A nanobody against a Pseudoalteromonas diguanylate cyclase

The binder covers a surface made of two helical stretches and the loops beside them, where small and hydrophobic side chains lie among polar and charged ones. This surface belongs to a diguanylate cyclase from an unclassified Pseudoalteromonas, and the binder is a nanobody (VHH). All structures and binding effects here are model predictions, and none is an experimental finding.

Target sequence: MSLIYWDIDNYKKINNDYGHANGDLVLIKAVKRVYNGINTNDLFGRICGEEFVILATSGSEEEAKAIPVQLRLALANNPFRLNEQSINVTASFGVINIQCNKQCYKSS

Starting binder: EVQLVESGGGVVQPGGSLRLSCVASRIIIDDRVMAWYRQTPGNQRDWLATIFRQDPPVYADSVKGRFTVSRDNAKNTVYLQMNSLRPEDTALYYCRDNYDSYWGQGTLVTVSS

The predicted pose of the binder on its target:
Amino acid sequence: MSLIYWDIDNYKKINNDYGHANGDLVLIKAVKRVYNGINTNDLFGRICGEEFVILATSGSEEEAKAIPVQLRLALANNPFRLNEQSINVTASFGVINIQCNKQCYKSS
Amino acid sequence: EVQLVESGGGVVQPGGSLRLSCVASRIIIDDRVMAWYRQTPGNQRDWLATIFRQDPPVYADSVKGRFTVSRDNAKNTVYLQMNSLRPEDTALYYCRDNYDSYWGQGTLVTVSS
């Protein structure tokens, strides 16, 4: 069983540049896109603010290495539509066997 | 007994094209994330492309622009269209369900002049 830790890159800058309301929309839309990119039996959780975990319940070692790459590209390759703007958003993904920690920050 | 059957492999010249098919049985693929991998002797399987349920597919850099993944849910089939093939694309190609550990037997693609 693998844990995939991920967080939105530069979320403070997104809030500063576009406001917290749009930052919240980015968060919601990023979560939906990642959720649609995993299988229905994988467990999805929020640690805090912009930090999340996925519990991958099955798959090979090759799949465990490739899933973070696939999800990162799903976010990076398709900009987010916010009202009349398109915002490019990226996220950082890591595979960890246990750790879901780190202090969470909801604002800059 | 879930099975994934890849087909469409063969021998092709550099610059040529092939279309691979992956027919699934005992599962319905329309609500699944499906992927293509390839393997050369002595190496791990390399990820190539993933087709999501609703979002646009994603590709490894080595094949982006040359390979296109698609699905036909009515036929329970995933496709890999391979264009501008190169000798380094010679490999055994696998389809898989990212949800489960199902691997097909693979279909061999040989690109040689």

Numbering runs sequentially along each chain and follows no antibody scheme. Changes are always in the binder, whose variable loops are called CDR1, CDR2 and CDR3. Each variant is built on the current lead, the best design so far, and compared with it. Its changes are carried forward only if it becomes the new lead.

1. Is Tyr99Phe likely to make the binder stickier? Tyr99, in CDR3, rests against target Asn39. Prediction: no, likely less sticky. The model finds no reliable placement for the variant. Only a hydroxyl is removed, which suggests that this polar target loop prefers a side chain with a polar tip.

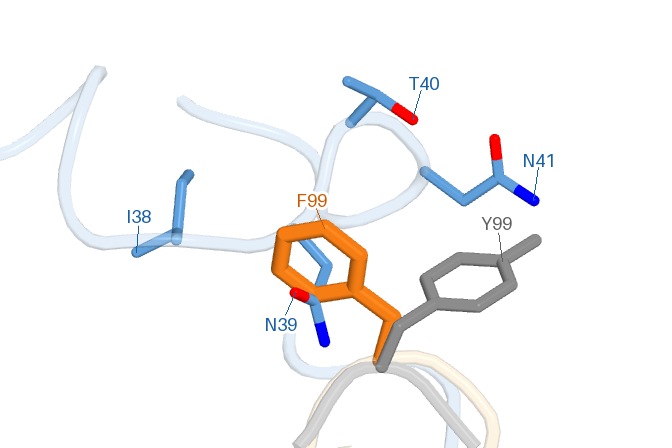
Tyr99Phe laid onto the earlier pose near target Ile38, Asn39, Thr40 and Asn41, with the old side chain gray, the new one orange and target residues blue. Here and below, any dashes link polar atoms that lie close in one sampled model; some don't hold up in repeat predictions, and the text doesn't count them.

2. What would you expect from Asn98Leu? Asn98, in CDR3, hydrogen-bonds to target Gln70. Prediction: expect weaker binding. The binder's position becomes uncertain. Leucine is similar in size to asparagine, but its side chain cannot hydrogen-bond, a plausible cost beside a glutamine.

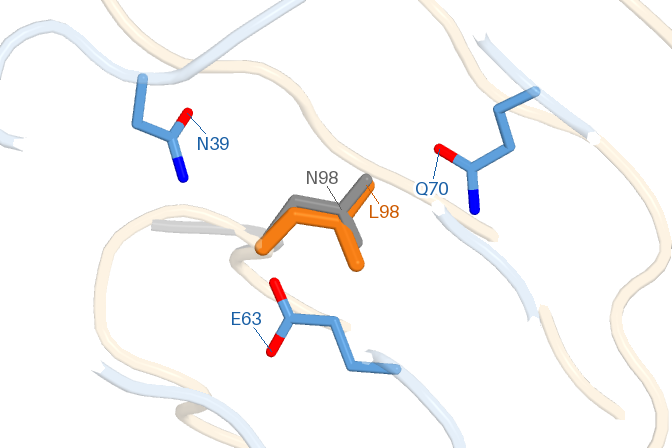
Asn98Leu laid onto the earlier pose near target Asn39, Glu63 and Gln70.

3. Is Ile28Pro + Val33Ile + Tyr99Arg + Asp100Gly favourable or unfavourable? In CDR1, Ile28 has no lasting contact, while Val33 touches target Gly37 and hydrogen-bonds through its backbone to Asn39. Tyr99 rests on target Asn39, and Asp100 grazes Asn39 and Glu63. Prediction: strongly favourable, and this becomes the current lead. Ile33 keeps Gly37 without the hydrogen bond, Arg99 reaches Asn39 and Thr40, and Pro28 and Gly100 make no stable contact. Binder Tyr37 gains target Glu62. Adding a positive charge and removing a negative one may suit this acidic area, though no single change can be credited.

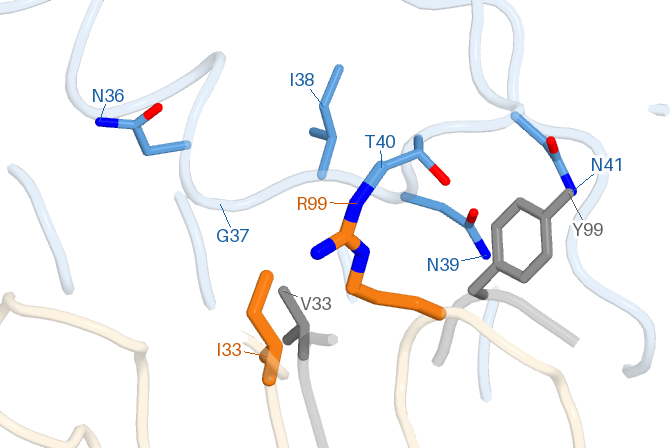
Tyr99Arg and Val33Ile near target Gly37, Ile38, Asn39 and Thr40.

4. Is Pro57Lys likely to hurt the interaction? Pro57, in CDR2, has no lasting contact. Prediction: no, it should help, and it joins the current lead. Lys57 only brushes target Asn78. Binder Phe52 gains target Asn36 and Leu71, binder Tyr37 trades Ala66 for Glu63, and hydrogen bonds to target Lys65 and Asn36 disappear. Lysine's own contact hardly explains the gain, but removing a rigid proline may let the loop settle better.

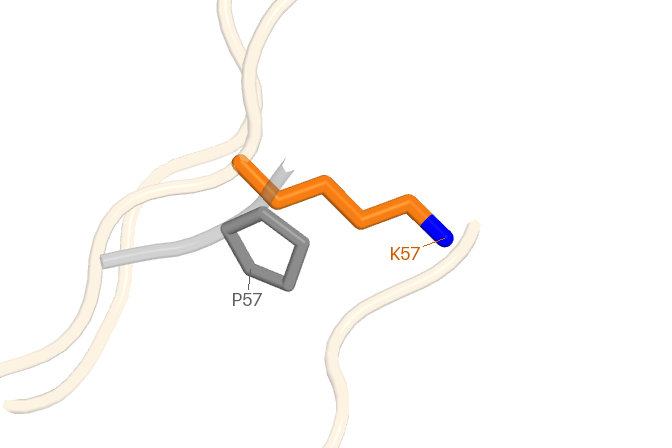
Pro57Lys, with no target residue close enough to be drawn.

5. Is Arg32Lys + Met34Phe + Pro56Gln a help, a hindrance or neither? The two CDR1 residues make no stable contact, while Pro56, in CDR2, lies against target Arg33, Ala74 and Asn78. Prediction: a help, and all three enter the current lead. Lys32 and Phe34 stay out of the interface. Gln56 keeps target Arg33 and hydrogen-bonds to its backbone, which proline's side chain cannot do. That may contribute, but the change is not tested alone.

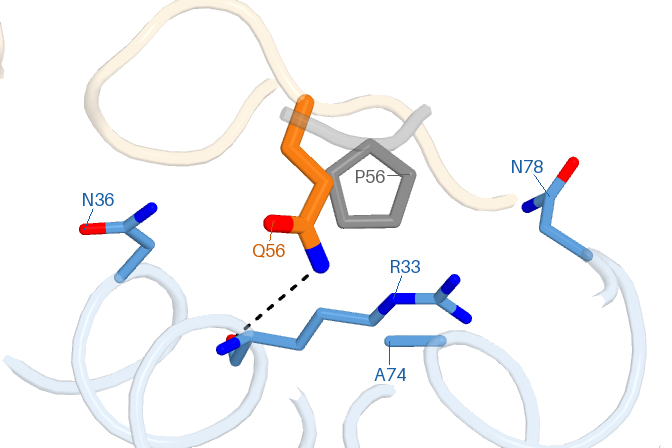
Pro56Gln near target Arg33, Asn36, Ala74 and Asn78.

6. Is Phe52Met + Arg53Asp + Arg96Glu + Gly100Phe likely to make the binder stickier? In CDR2, Phe52 covers target Asn36, Gly37, Gln70, Leu71 and Ala74, and Arg53 hydrogen-bonds to the target backbone at Tyr35, Asn36 and Ile38. In CDR3, Arg96 forms a salt bridge with target Glu63, which Gly100 grazes. Prediction: no, likely far less sticky, so the lead stands. No dependable pose emerges. Two charges are reversed, and Glu96 would probably repel target Glu63.

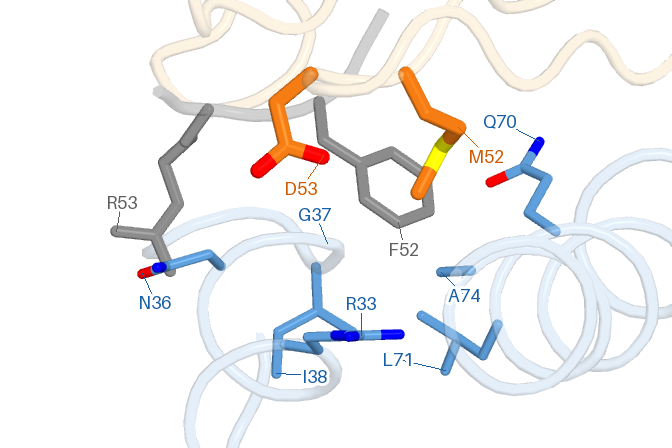
Phe52Met and Arg53Asp near target Asn36, Gly37, Ile38, Gln70 and Ala74.

7. What would you expect from Tyr59Phe? Tyr59, in CDR2, just reaches target Leu73. Prediction: expect roughly unchanged binding, and the lead keeps its tyrosine. Phe59 brushes target Leu73 and Asn77. At this edge of the interface, the hydroxyl seems to matter little.

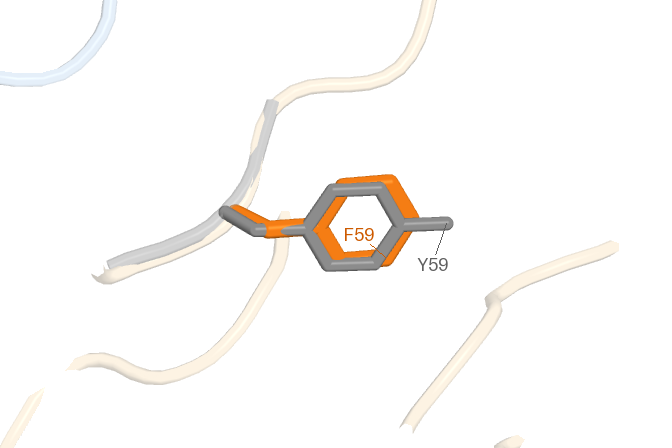
Tyr59Phe, with no target residue near enough to appear.

8. Is Phe52Leu + Arg96Tyr + Gly100Pro favourable or unfavourable? Phe52 spans both target helices, Arg96 pairs with target Glu63, and Gly100 grazes Gly59 and Glu63. Prediction: strongly unfavourable. Leu52 touches only Gly37, Tyr96 replaces the salt bridge with a hydrogen bond, and Pro100 makes no lasting contact. Losing both a broad ring and a charge pair probably outweighs the contacts gained elsewhere.

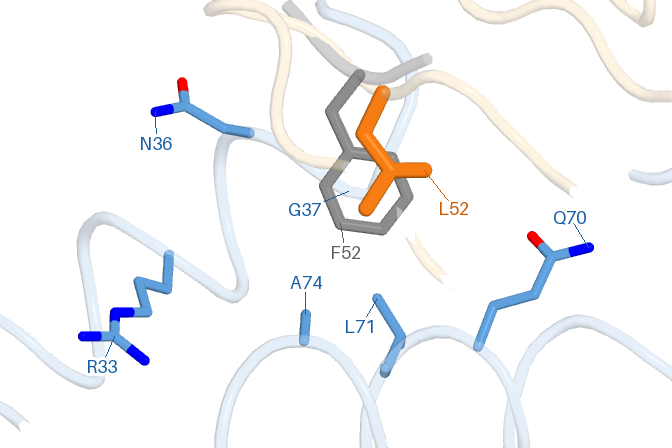
Phe52Leu near target Asn36, Gly37, Gln70, Leu71 and Ala74.

9. Is Phe52Tyr likely to hurt the interaction? The Phe52 ring lies over target Gly37 and reaches Asn36, Gln70, Leu71 and Ala74. Prediction: yes, it likely hurts a great deal. Tyr52 hydrogen-bonds to Gln70 but loses Asn36 and Leu71. The binder shifts, and its framework lets go in several places: Tyr37 leaves target Glu63, Arg45 loses its salt bridge to target Glu62, and Trp47 leaves target Ala66. The site apparently cannot fit an extra hydroxyl without displacing the binder.

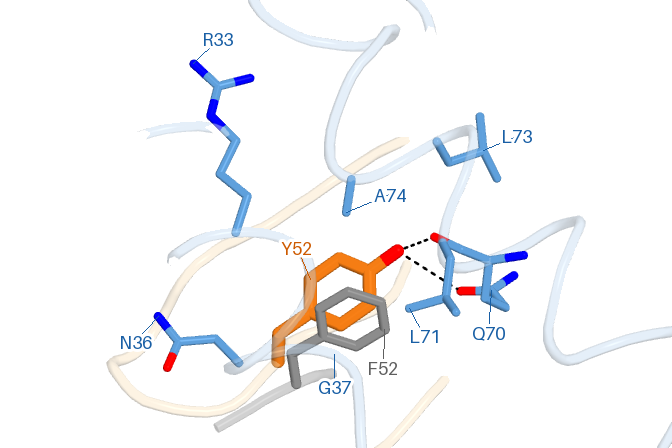
Phe52Tyr near target Asn36, Gly37, Gln70, Leu71 and Ala74.

10. Is Thr50Tyr + Phe52His + Arg99His a help, a hindrance or neither? Thr50, in CDR2, hydrogen-bonds to target Gln70, and Phe52 bridges the helices. In the current lead, Arg99 touches target Asn39 and forms a salt bridge with Asp42. Prediction: a major hindrance. Tyr50 touches Gln70 without the bond, His52 bonds to Gln70 but loses Leu71 and Ala74, and His99 bonds to Asn39 but loses Asp42. The binder slips, shedding the same framework contacts as in variant 9. The new hydrogen bonds apparently cannot make up for the poorer fit.

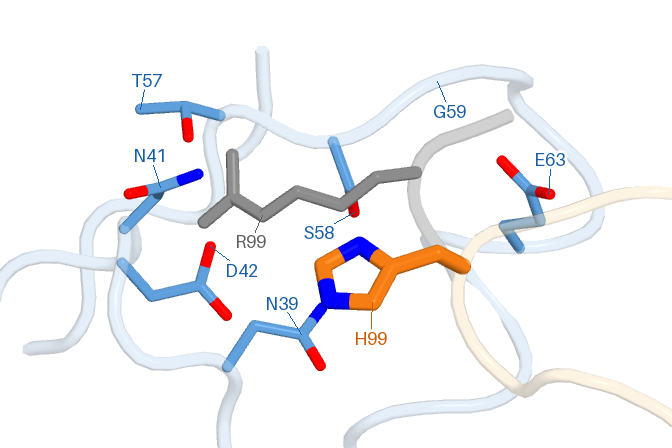
Arg99His near target Asn39, Asn41, Asp42 and Glu63.

11. Is Ile33His + Phe52Tyr + Gln56Tyr likely to make the binder stickier? Ile33 rests on target Gly37 and Ile38, Phe52 spans the helices, and Gln56 bonds to the backbone of target Arg33. Prediction: no, likely much less sticky. His33 hydrogen-bonds to target Gly37, Tyr52 to Gln70 and Ala74, and Tyr56 to Arg33, Ala74 and Asn78. Yet the pose moves and those framework contacts go again. Phe52Tyr does this alone, so it may be enough to explain the result.

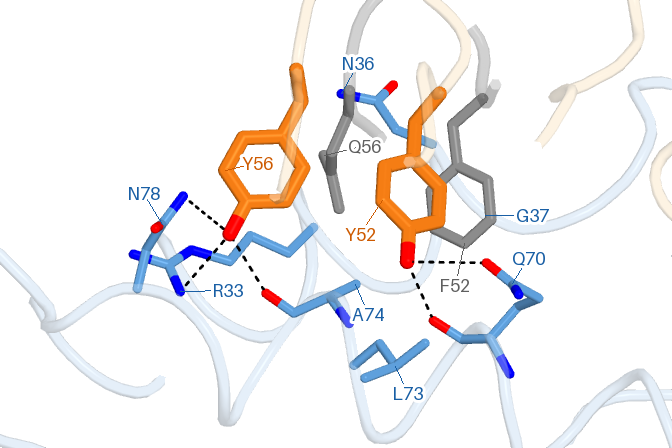
Phe52Tyr and Gln56Tyr near target Arg33, Gln70, Ala74 and Asn78.

12. What would you expect from Pro28Ser + Phe34Met + Phe52Leu + Asn98Leu? Pro28 and Phe34 have no stable contacts, Phe52 covers both helices, and Asn98 now bonds through its backbone to target Glu63. Prediction: expect much weaker binding. Ser28 and Met34 remain out of contact, Leu52 keeps only target Gly37, and Leu98 touches Gln70 without the bond to Glu63. The framework also loosens. Leucine may be too small to replace the ring at 52, although Asn98Leu is also suspect after variant 2.

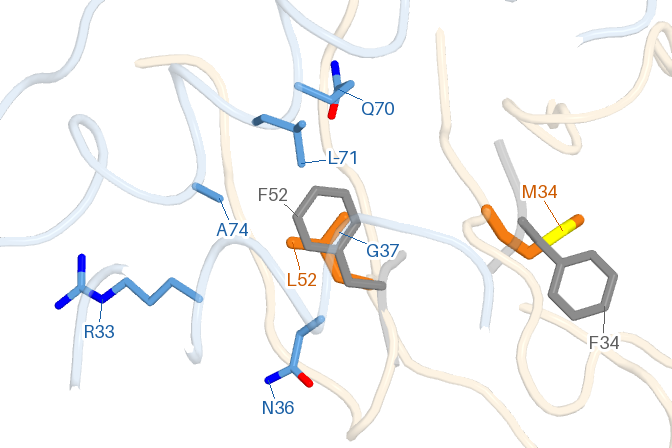
Phe52Leu and Phe34Met, shown with target Asn36, Gly37, Gln70 and Ala74.

13. Is Gln54Arg + Arg96Tyr + Asn98Tyr favourable or unfavourable? Gln54, in CDR2, touches target Asn36, while Arg96 and Asn98 both hold target Glu63. Prediction: very unfavourable. Arg54 keeps Asn36, Tyr96 hydrogen-bonds to target Ser60 and Glu63, and Tyr98 lies against Glu63 and Ile67. The salt bridge and the backbone bond to Glu63 are gone, suggesting that two bulky neutral rings suit this carboxylate poorly.

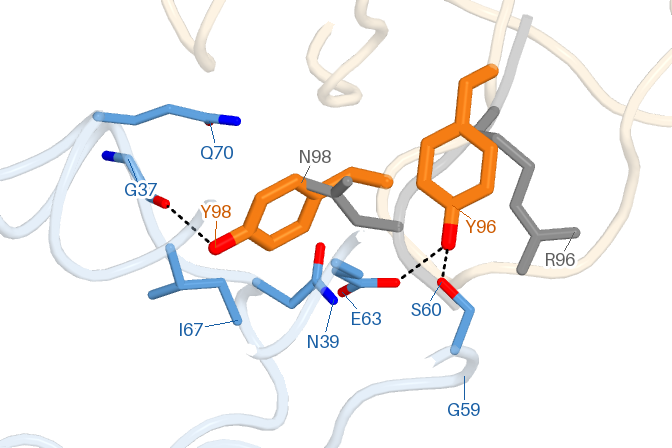
Asn98Tyr and Arg96Tyr near target Ser60, Glu63, Ile67 and Gln70.

14. Is Phe52Asn + Arg53Gly + Asn98Thr likely to hurt the interaction? Phe52 covers the helices, Arg53 holds the target backbone around Asn36, and Asn98 bonds to target Glu63. Prediction: yes, it likely hurts badly. The binder adopts a different pose, in which Asn52 touches only Gln70, Gly53 has no lasting contact, and Thr98 skims target Ile38 to Thr40. Shrinking both large CDR2 side chains probably removes what locates the loop.

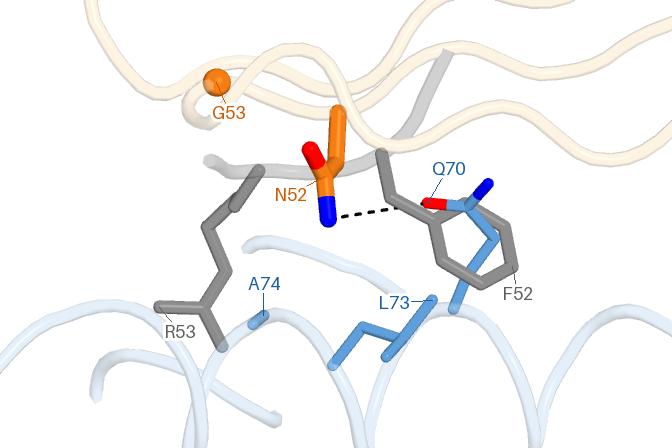
Phe52Asn and Arg53Gly, with the old binder laid onto the new pose, near target Gln70, Leu73 and Ala74.

15. Is Gln54Thr + Tyr59Leu + Asn98Tyr + Arg99Asn a help, a hindrance or neither? Gln54 touches target Asn36, Tyr59 grazes Leu73, Asn98 bonds to Glu63, and Arg99 pairs with Asp42. Prediction: a hindrance. Thr54 and Leu59 keep the old contacts. Tyr98 moves to target Ile67, and Asn99 hydrogen-bonds to Asn39. The cost may come from releasing both acidic target residues, Glu63 and Asp42, at these positions.

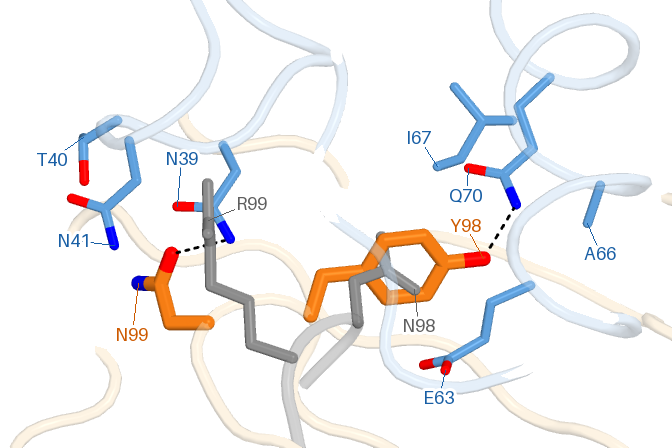
Arg99Asn and Asn98Tyr near target Asn39, Thr40, Glu63 and Ile67.

16. Is Ile33Thr + Phe52Thr + Arg53Met + Asn98Gly likely to make the binder stickier? Ile33 and Phe52 share target Gly37, Arg53 bonds to the backbone around it, and Asn98 bonds to target Glu63. Prediction: no, likely far less sticky. The model cannot place this binder with confidence. Threonine offers less surface than the ring, and methionine lacks arginine's hydrogen-bond donors, so several losses may add up.

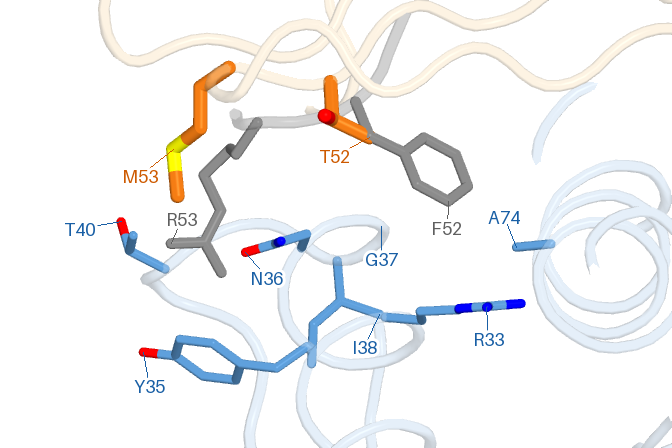
Phe52Thr and Arg53Met laid onto the earlier pose near target Tyr35, Asn36, Gly37 and Ile38.

17. What would you expect from Phe52Leu + Gln54Glu + Gln56Asp + Val58Ala? All lie in CDR2: Phe52 spans the helices, Gln54 touches target Asn36, Gln56 bonds to Arg33, and Val58 rests on Gln70 and Ala74. Prediction: expect much weaker binding. Glu54 and Asp56 form salt bridges with target Lys32 and Arg33, and Ala58 adds Leu73. However, Leu52 misses Gln70 and Leu71, and binder Arg45 loses target Glu62. The new charge pairs seem unable to offset the altered seating.

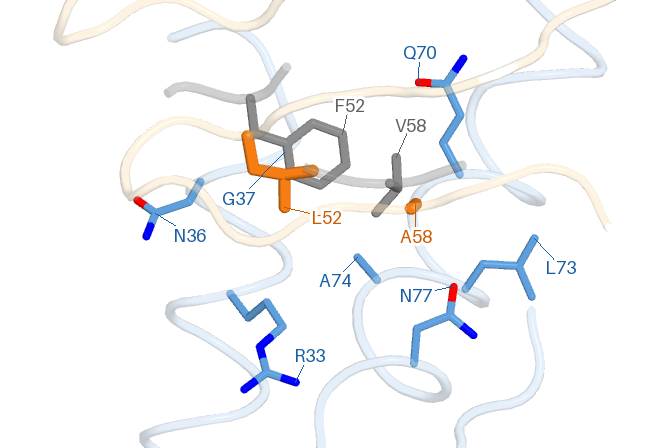
Phe52Leu and Val58Ala near target Arg33, Gly37, Gln70, Leu73 and Ala74.

18. Is Thr50Lys + Val58Leu + Asn98His favourable or unfavourable? Thr50 and Val58 both meet target Gln70, Val58 also touches Ala74, and Asn98 bonds to Glu63. Prediction: strongly unfavourable. No reliable pose is found. All three replacements are larger and may crowd the target helix, but their effects cannot be separated.

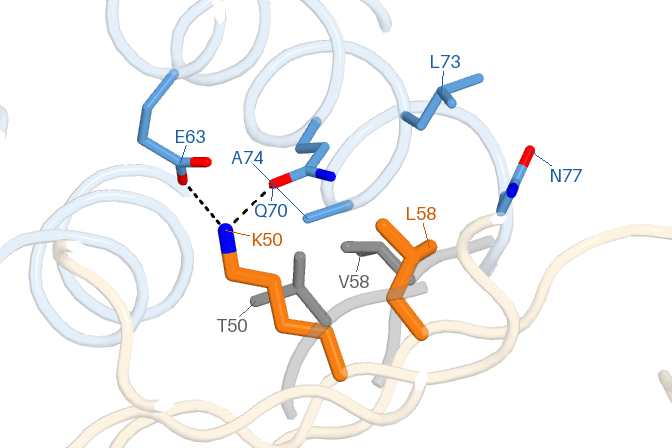
Val58Leu and Thr50Lys near target Glu63, Gln70, Leu73 and Ala74.

19. Is Arg53Leu likely to hurt the interaction? Arg53 hydrogen-bonds to the target backbone at Tyr35 and Ile38, bonds backbone to backbone with Asn36, and touches Thr40. Prediction: yes, it likely hurts severely. This one change leaves the binder without a dependable placement. Arginine probably supplies the reach and donors needed by backbone carbonyls where the target helix ends, and leucine has neither.

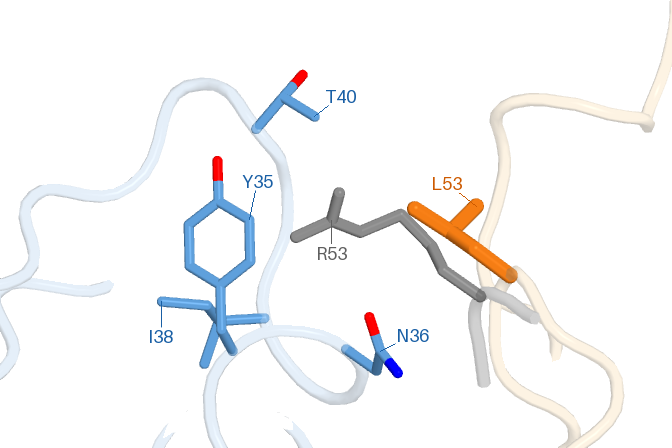
Arg53Leu laid onto the earlier pose near target Tyr35, Asn36, Ile38 and Thr40.

The best design overall is variant 5, carrying Ile28Pro + Arg32Lys + Val33Ile + Met34Phe + Pro56Gln + Pro57Lys + Tyr99Arg + Asp100Gly. It is predicted to bind far better than the starting binder, and its interface is modelled with confidence.

Final binder: EVQLVESGGGVVQPGGSLRLSCVASRIPIDDKIFAWYRQTPGNQRDWLATIFRQDQKVYADSVKGRFTVSRDNAKNTVYLQMNSLRPEDTALYYCRDNRGSYWGQGTLVTVSS

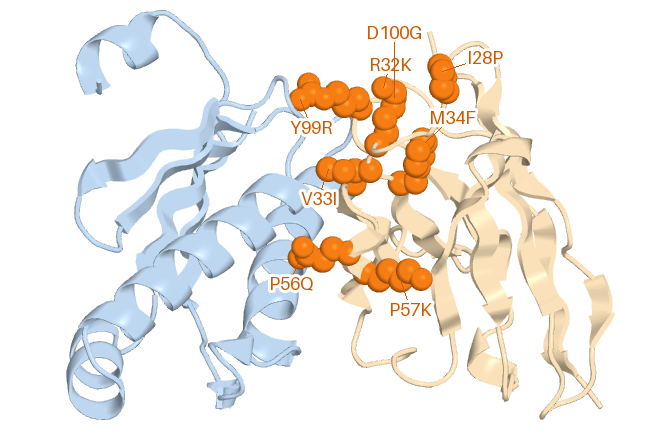
The whole final complex, with the target pale blue, the binder pale orange and the side chains that differ from the start as orange spheres.

What does this target want from a binder? The predictions favour phenylalanine at binder position 52, spanning the two helices, and arginine at 53, bonding to the target backbone. A single substitution at either is predicted to be very costly, and every combination that changes either also fares much worse.

Around that pair, the predictions favour arginines at binder positions 45, 96 and 99, facing target Glu62, Glu63 and Asp42, with a small polar asparagine at 98. Binder Ile33, Tyr37, Trp47 and Val58 supply packing, while Thr50 and Gln56 supply hydrogen bonds. Most of these roles are inferred from contacts or combined changes, so they are less certain. Lysine is favoured over proline at 57, and position 59 accepts either tyrosine or phenylalanine.

The predictions argue against shrinking the ring at 52 or making it polar, putting a purely hydrophobic side chain at 53, 98 or 99, and trading away the charge pairs with the target's acidic residues. Extra hydrogen bonds and salt bridges bring no predicted gain when the binder's framework loses its hold on the target.